Side-chain substitutions in a minibinder against a Pseudovibrio DUF7878 protein

The target is a DUF7878 domain-containing protein from Pseudovibrio.

Target sequence: MTTLRFEFERETSNDRNADLSALITAEGHLTIFFENKIVFNEANVLLGEFAIYAEAWLRKADKDGLLPFRYSSMDYEEEVILQTIPKDGMLALRSPWFNAEHNRDVQILPEEFFVALKKFVNAYLAEVPELKRLCPVLSSDL

Starting minibinder: MKFLFIFTNQDTFEVIIRKVDSETDNVVEIIKKVVDGAKILAKGSQSVTFTDKDGDLWKATFVKYG

All structures and binding effects described here were predicted by computer rather than measured at the bench.

The first mutant was Leu4Ala/Lys19Glu. Binder Leu4 packed against target Ser21, Ile24 and Met74, while binder Lys19 lay against Met74 and formed a salt bridge with Asp75. The mutant was predicted to bind more weakly, and its position on the target was uncertain. Alanine probably left a gap, and glutamate would repel Asp75, but their effects could not be separated.

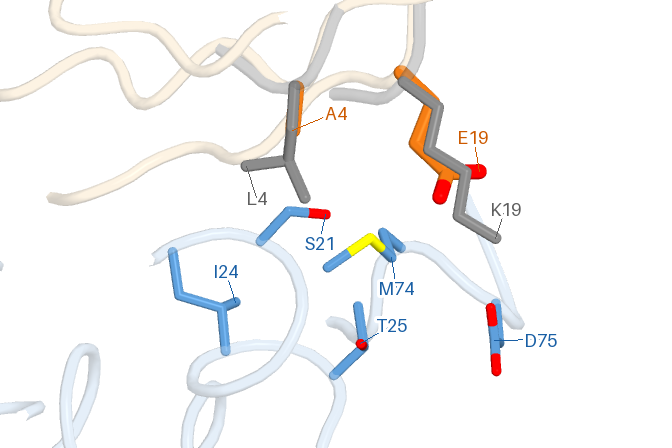
Leu4Ala/Lys19Glu laid onto the earlier pose near target Ser21, Ile24, Met74 and Asp75, with old side chains gray, new ones orange and target residues blue. In every panel, a dashed line is a polar contact in that particular model; a bond that most other predictions lack is treated as absent in the text.

In Thr8Ser/Lys19Arg, the binder lost a threonine that grazed target Val137 and the lysine that paired with Asp75. Predicted affinity rose, making this the best design so far. Ser8 remained marginal, Arg19 kept the salt bridge and Met74 contact, and binder Val15 gained packing against target Ala56. Arginine's broad, charged tip may suit Asp75 better, although neither substitution was tested alone.

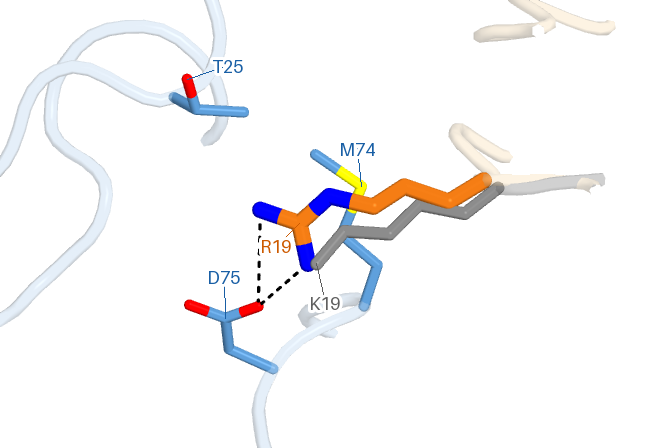
Lys19Arg beside target Met74 and Asp75.

Ile16Met/Tyr65Leu changed binder Ile16, which brushed target Tyr53, and Tyr65, a loop residue resting on target Ser21. Predicted affinity stayed about the same, and neither substitution was kept. Met16 was equally peripheral and Leu65 only skimmed Ser21, suggesting that the tyrosine's packing contributed little.

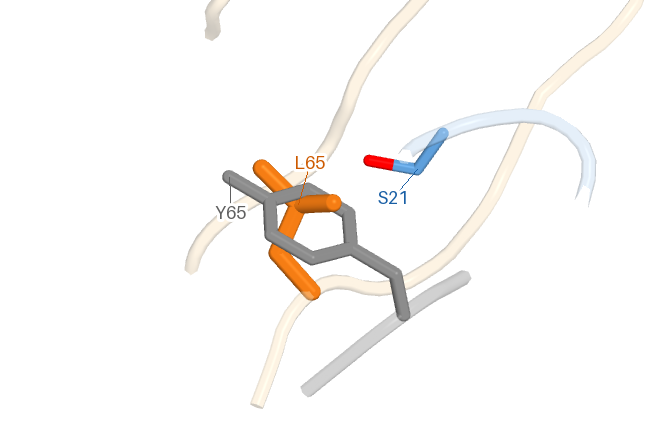
Tyr65Leu beside target Ser21.

Leu4Ser/Ile16Leu replaced the binder leucine lying against target Ser21, Ile24 and Met74, along with the isoleucine near Tyr53. Predicted affinity fell, and no reliable binding arrangement emerged. Since position 16 made so little contact, the likelier cause was small, polar serine failing to cover the hydrophobic Ile24 and Met74.

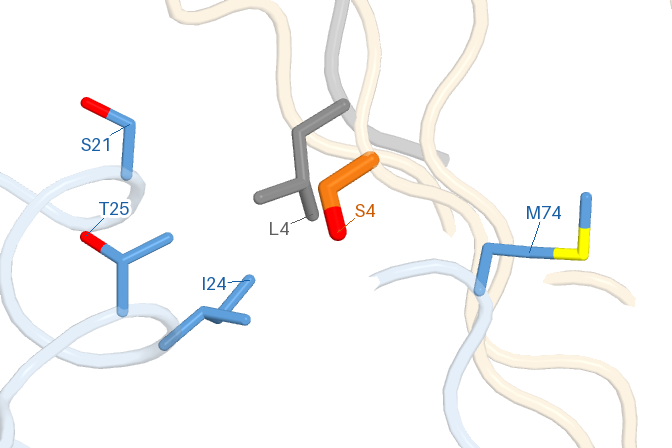
Leu4Ser near target Ser21, Ile24 and Met74.

Next came Ile6Glu/Gln10Phe. Binder Ile6 packed against target Ile24, whereas Gln10, in a loop, hardly reached target Leu142. This mutant was predicted to bind more weakly and could not be placed with confidence. Burying a charge against Ile24 would be costly, though the new phenylalanine may also have contributed.

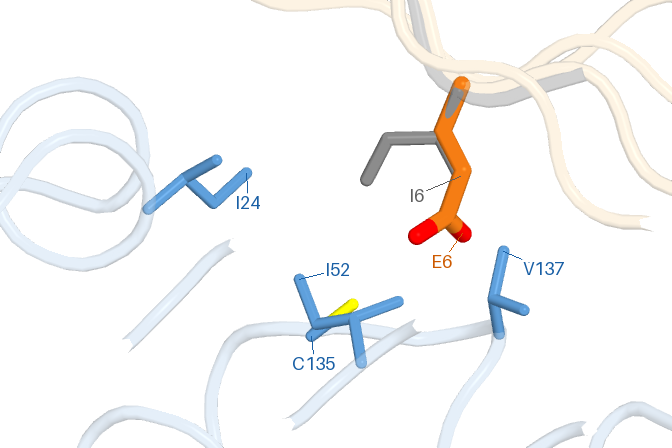
Ile6Glu laid onto the earlier pose near target Ile24 and Ile52.

Phe13Leu/Ile17Trp altered the binder's second strand. In the best design so far, Phe13 rested on target Lys60. Ile17 sat among target Ile24, Glu49, Ile52, Tyr53 and Met74, and its backbone hydrogen-bonded to Tyr53. Predicted affinity fell sharply, leaving no dependable pose. Tryptophan was probably too large for such an enclosed site, and losing the ring at position 13 may have added to the cost.

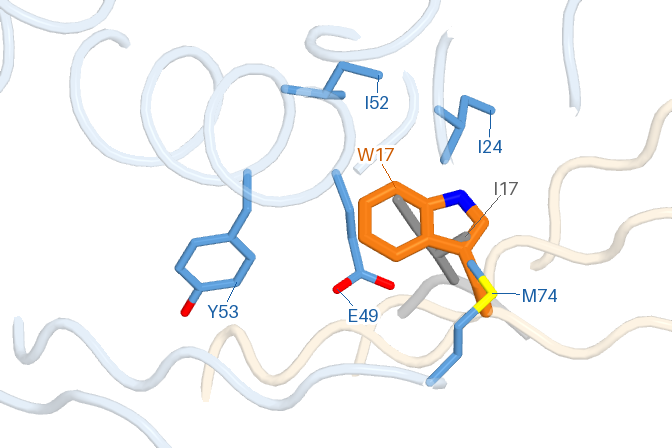
Ile17Trp among target Ile24, Glu49, Ile52, Tyr53 and Met74.

The single substitution Thr61Asn changed a residue in the binder's fifth strand that packed against target Pro136. Predicted affinity was essentially unchanged, so threonine stayed. Asparagine made the same contact, suggesting that either small polar side chain could serve.

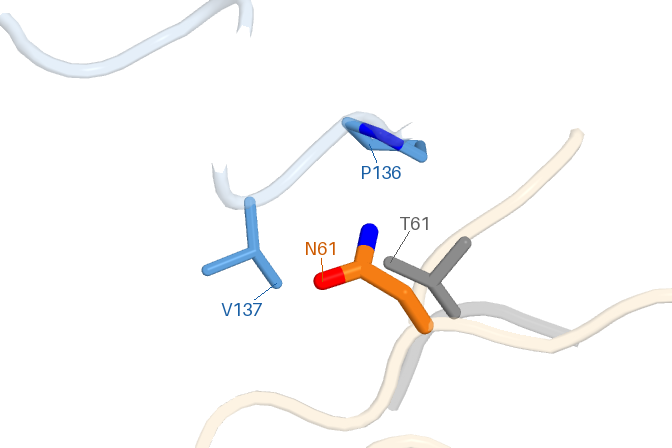
Thr61Asn beside target Pro136 and Val137.

Ile6Ser/Ser8Ile/Arg19Ile changed binder residues that respectively packed against target Ile24, grazed Val137, and engaged Met74 and Asp75. Weaker binding was predicted, with no trustworthy placement. Serine offers little hydrophobic surface and isoleucine cannot form a salt bridge, so the substitutions at 6 and 19 were both plausible causes.

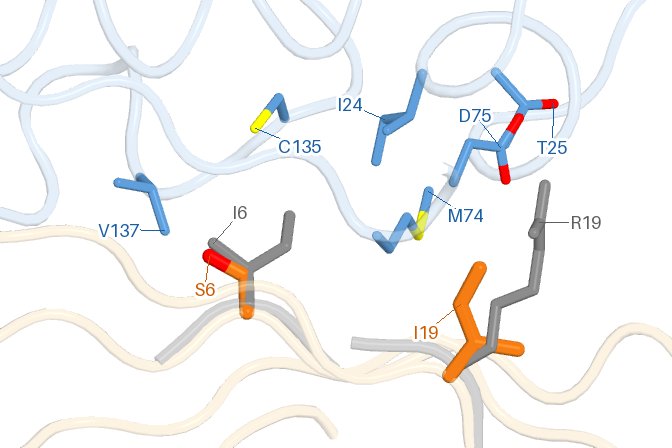
Ile6Ser/Arg19Ile laid onto the earlier pose near target Ile24, Met74 and Asp75.

Ile17Thr changed only the binder isoleucine surrounded by target Ile24, Glu49, Ile52, Tyr53 and Met74. The mutant was predicted to bind more tightly and became the best design so far. Thr17 hydrogen-bonded to Glu49 and Tyr53, packed against both and Met74, and kept the backbone bond to Tyr53. Packing against Ile24 and Ile52 was lost, as was binder Val63's contact with target Leu20. Threonine retains isoleucine's branched shape but adds a hydroxyl, and satisfying the polar groups in this otherwise hydrophobic site apparently outweighed those losses.

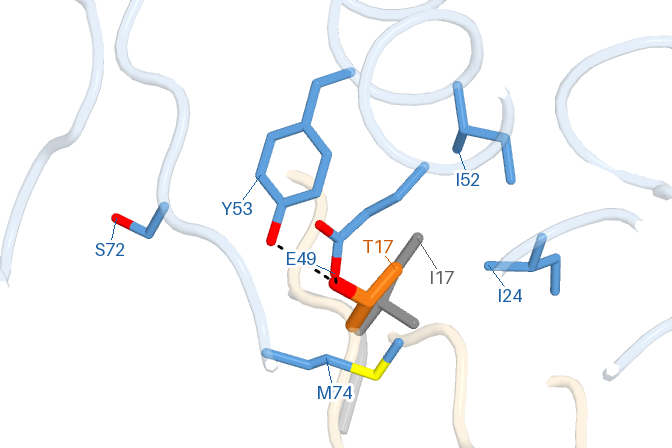
Ile17Thr among target Ile24, Glu49, Ile52, Tyr53 and Met74.

Arg18Gln/Arg19Glu replaced two binder arginines, the first just brushing target Met74 and the second packing against it while pairing with Asp75. The mutant was predicted to bind far more weakly, and its pose was uncertain. As in the first mutant, glutamate at 19 would face a like charge, making repulsion from Asp75 the leading explanation.

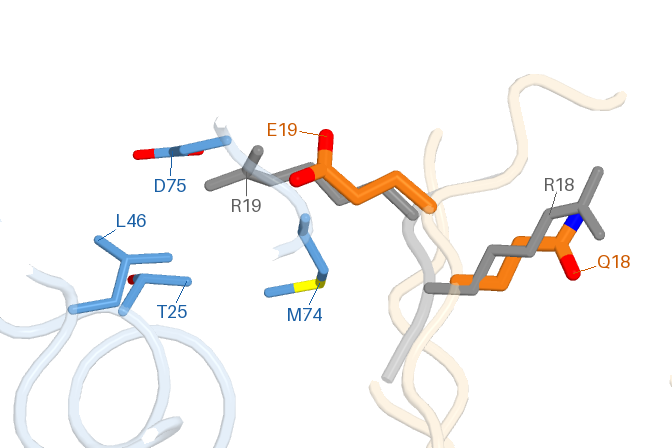
Arg18Gln/Arg19Glu laid onto the earlier pose near target Met74 and Asp75.

In Glu14Asp/Gln46Asp/Thr61Asn, binder Glu14 and Gln46 had no consistent target contact, and Thr61 lay against target Pro136. Predicted affinity rose, and all three substitutions were carried forward. Asp14 formed a salt bridge with target Lys60, Asp46 made no steady contact, and Asn61 still packed against Pro136. Because Thr61Asn alone had made little difference, the new bridge was the likeliest source of the gain, with the shorter acid perhaps holding its charge in a better place. An indirect effect of Asp46 remained possible.

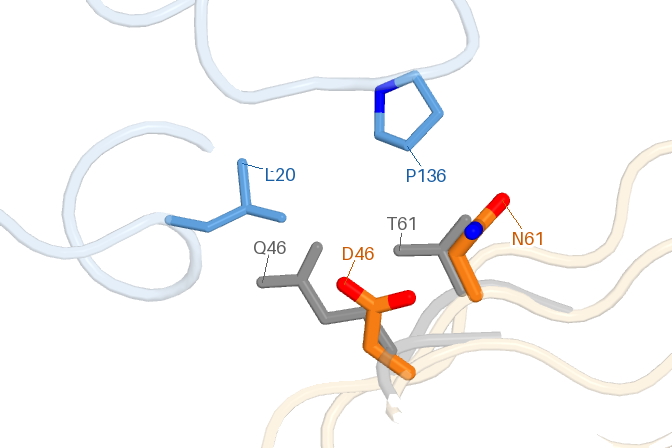
Gln46Asp/Thr61Asn, with target Leu20 and Pro136.

Leu4Ile/Phe13Tyr exchanged the binder leucine contacting target Ser21, Ile24 and Met74 and the phenylalanine resting on Lys60. Tighter binding was predicted, and this became the best design so far. Ile4 kept Ser21 and Met74 but not Ile24, Tyr13 stayed against Lys60, and binder Val63 regained target Leu20. Isoleucine favors strands and tyrosine suits partly exposed sites, but the contacts did not reveal which substitution helped.

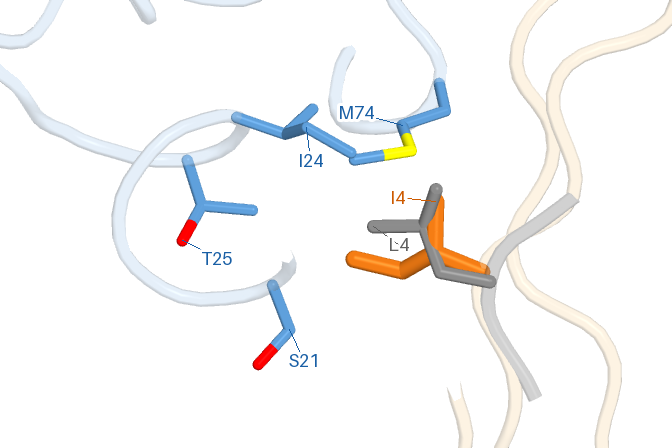
Leu4Ile near target Ser21, Ile24 and Met74.

Ile16Val shortened the binder side chain that skimmed target Tyr53. Predicted affinity hardly moved, and isoleucine was retained. Valine made the same faint contact, consistent with a position that contributed little to the interface.

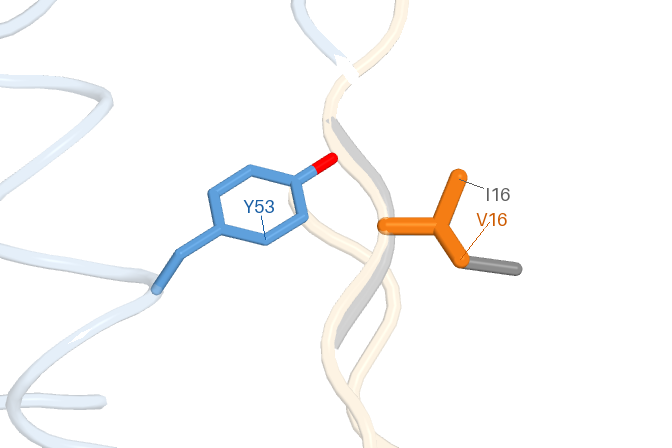
Ile16Val beside target Tyr53.

Ile4Thr/Tyr13Phe changed binder Ile4, which packed against target Ser21 and Met74, and Tyr13, which lay on Lys60. Predicted affinity fell steeply. Thr4 hydrogen-bonded to Ser21 but lost Met74, and binder Ile6 lost its packing against target Ile52. Phe13 contacted Arg59 and Lys60. Since earlier leading designs had tolerated phenylalanine, Thr4 was the stronger suspect. Unlike at position 17, a new hydrogen bond apparently could not repay the lost hydrophobic contact.

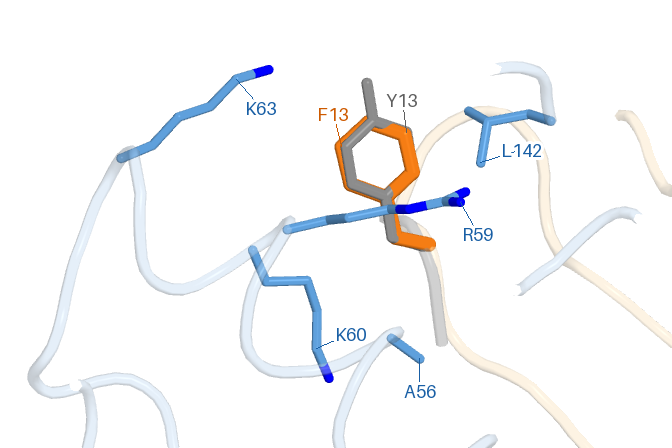
Tyr13Phe near target Arg59, Lys60 and Leu142.

Met1Gly/Thr12Ser/Arg18Lys involved the binder's periphery: Met1 had no steady target contact, Thr12 grazed target Lys60, and Arg18 brushed Met74. The mutant was predicted to bind more tightly and took over as the best design so far. The new residues were just as marginal as the old, so the contacts did not explain the gain.

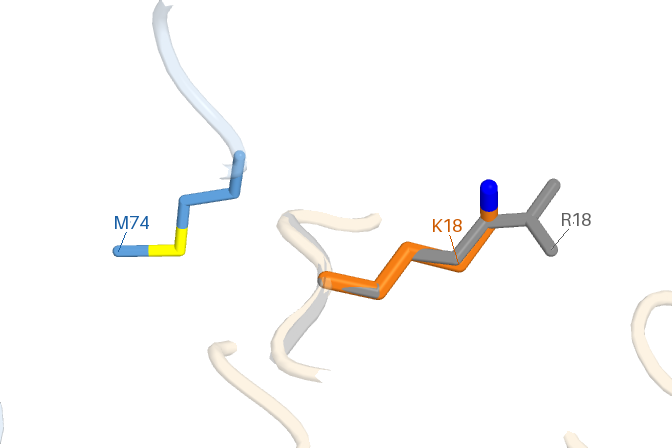
Arg18Lys beside target Met74.

Ser12Lys/Arg19Trp replaced the binder serine near target Lys60 and the arginine engaging Met74 and Asp75. Predicted affinity fell, and the mutant was set aside. Trp19 packed against target Thr25 and Met74 but lost the salt bridge, while binder Tyr65 lost its packing against Ser21. Extra packing probably could not replace the charge pair, although Lys12, barely in contact with Lys60, may have added some repulsion.

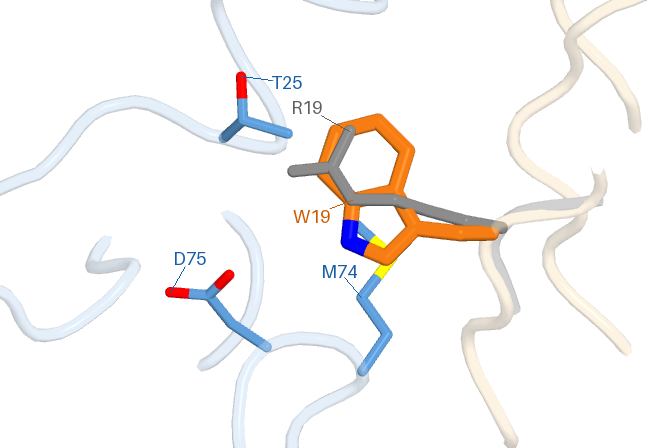
Arg19Trp near target Thr25, Met74 and Asp75.

The best design overall was the Met1Gly/Thr12Ser/Arg18Lys mutant, which also carried Leu4Ile, Thr8Ser, Phe13Tyr, Glu14Asp, Thr17 in place of Ile17, Lys19Arg, Gln46Asp and Thr61Asn. It was predicted to bind far more tightly than the starting minibinder, with a confidently modelled interface.

Final minibinder: GKFIFIFSNQDSYDVITKRVDSETDNVVEIIKKVVDGAKILAKGSDSVTFTDKDGDLWKANFVKYG

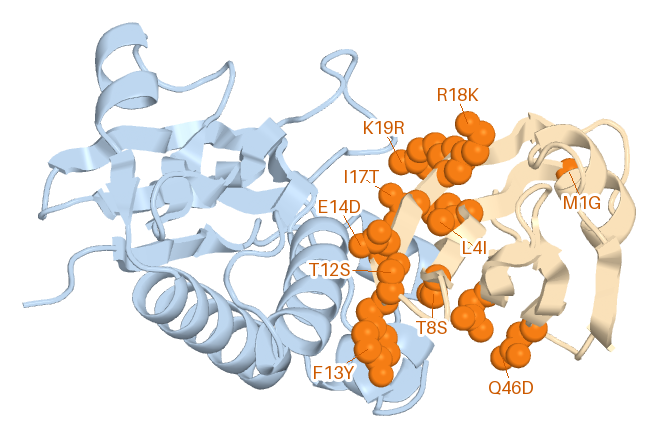
The final complex, with the target pale blue, the binder pale orange and side chains that differ from the start as orange spheres.

For this target, the predictions favor a binder whose strands present a hydrophobic face with a few well-placed polar groups. Isoleucines at binder positions 4 and 6 cover target Ser21, Met74, Ile24 and Ile52. The second strand supplies an aromatic ring at 13 against Arg59, Lys60 and Leu142, valine at 15 against Tyr53 and Ala56, and threonine at 17 to hydrogen-bond with Glu49 and Tyr53. Salt bridges flank these contacts, from aspartate at 14 to Lys60 and from arginine at 19 to Asp75. Binder Asn61, Val63 and Tyr65 add packing against target Pro136, Leu20 and Ser21, though positions 61 and 65, like 16, tolerated the changes tried.

The predictions argue against small or polar residues at 4 and 6, a bulky ring at 17, and any loss or reversal of the positive charge at 19. These cautions are inferences from mutants with several substitutions, whereas the predicted benefit of threonine at 17 was seen on its own.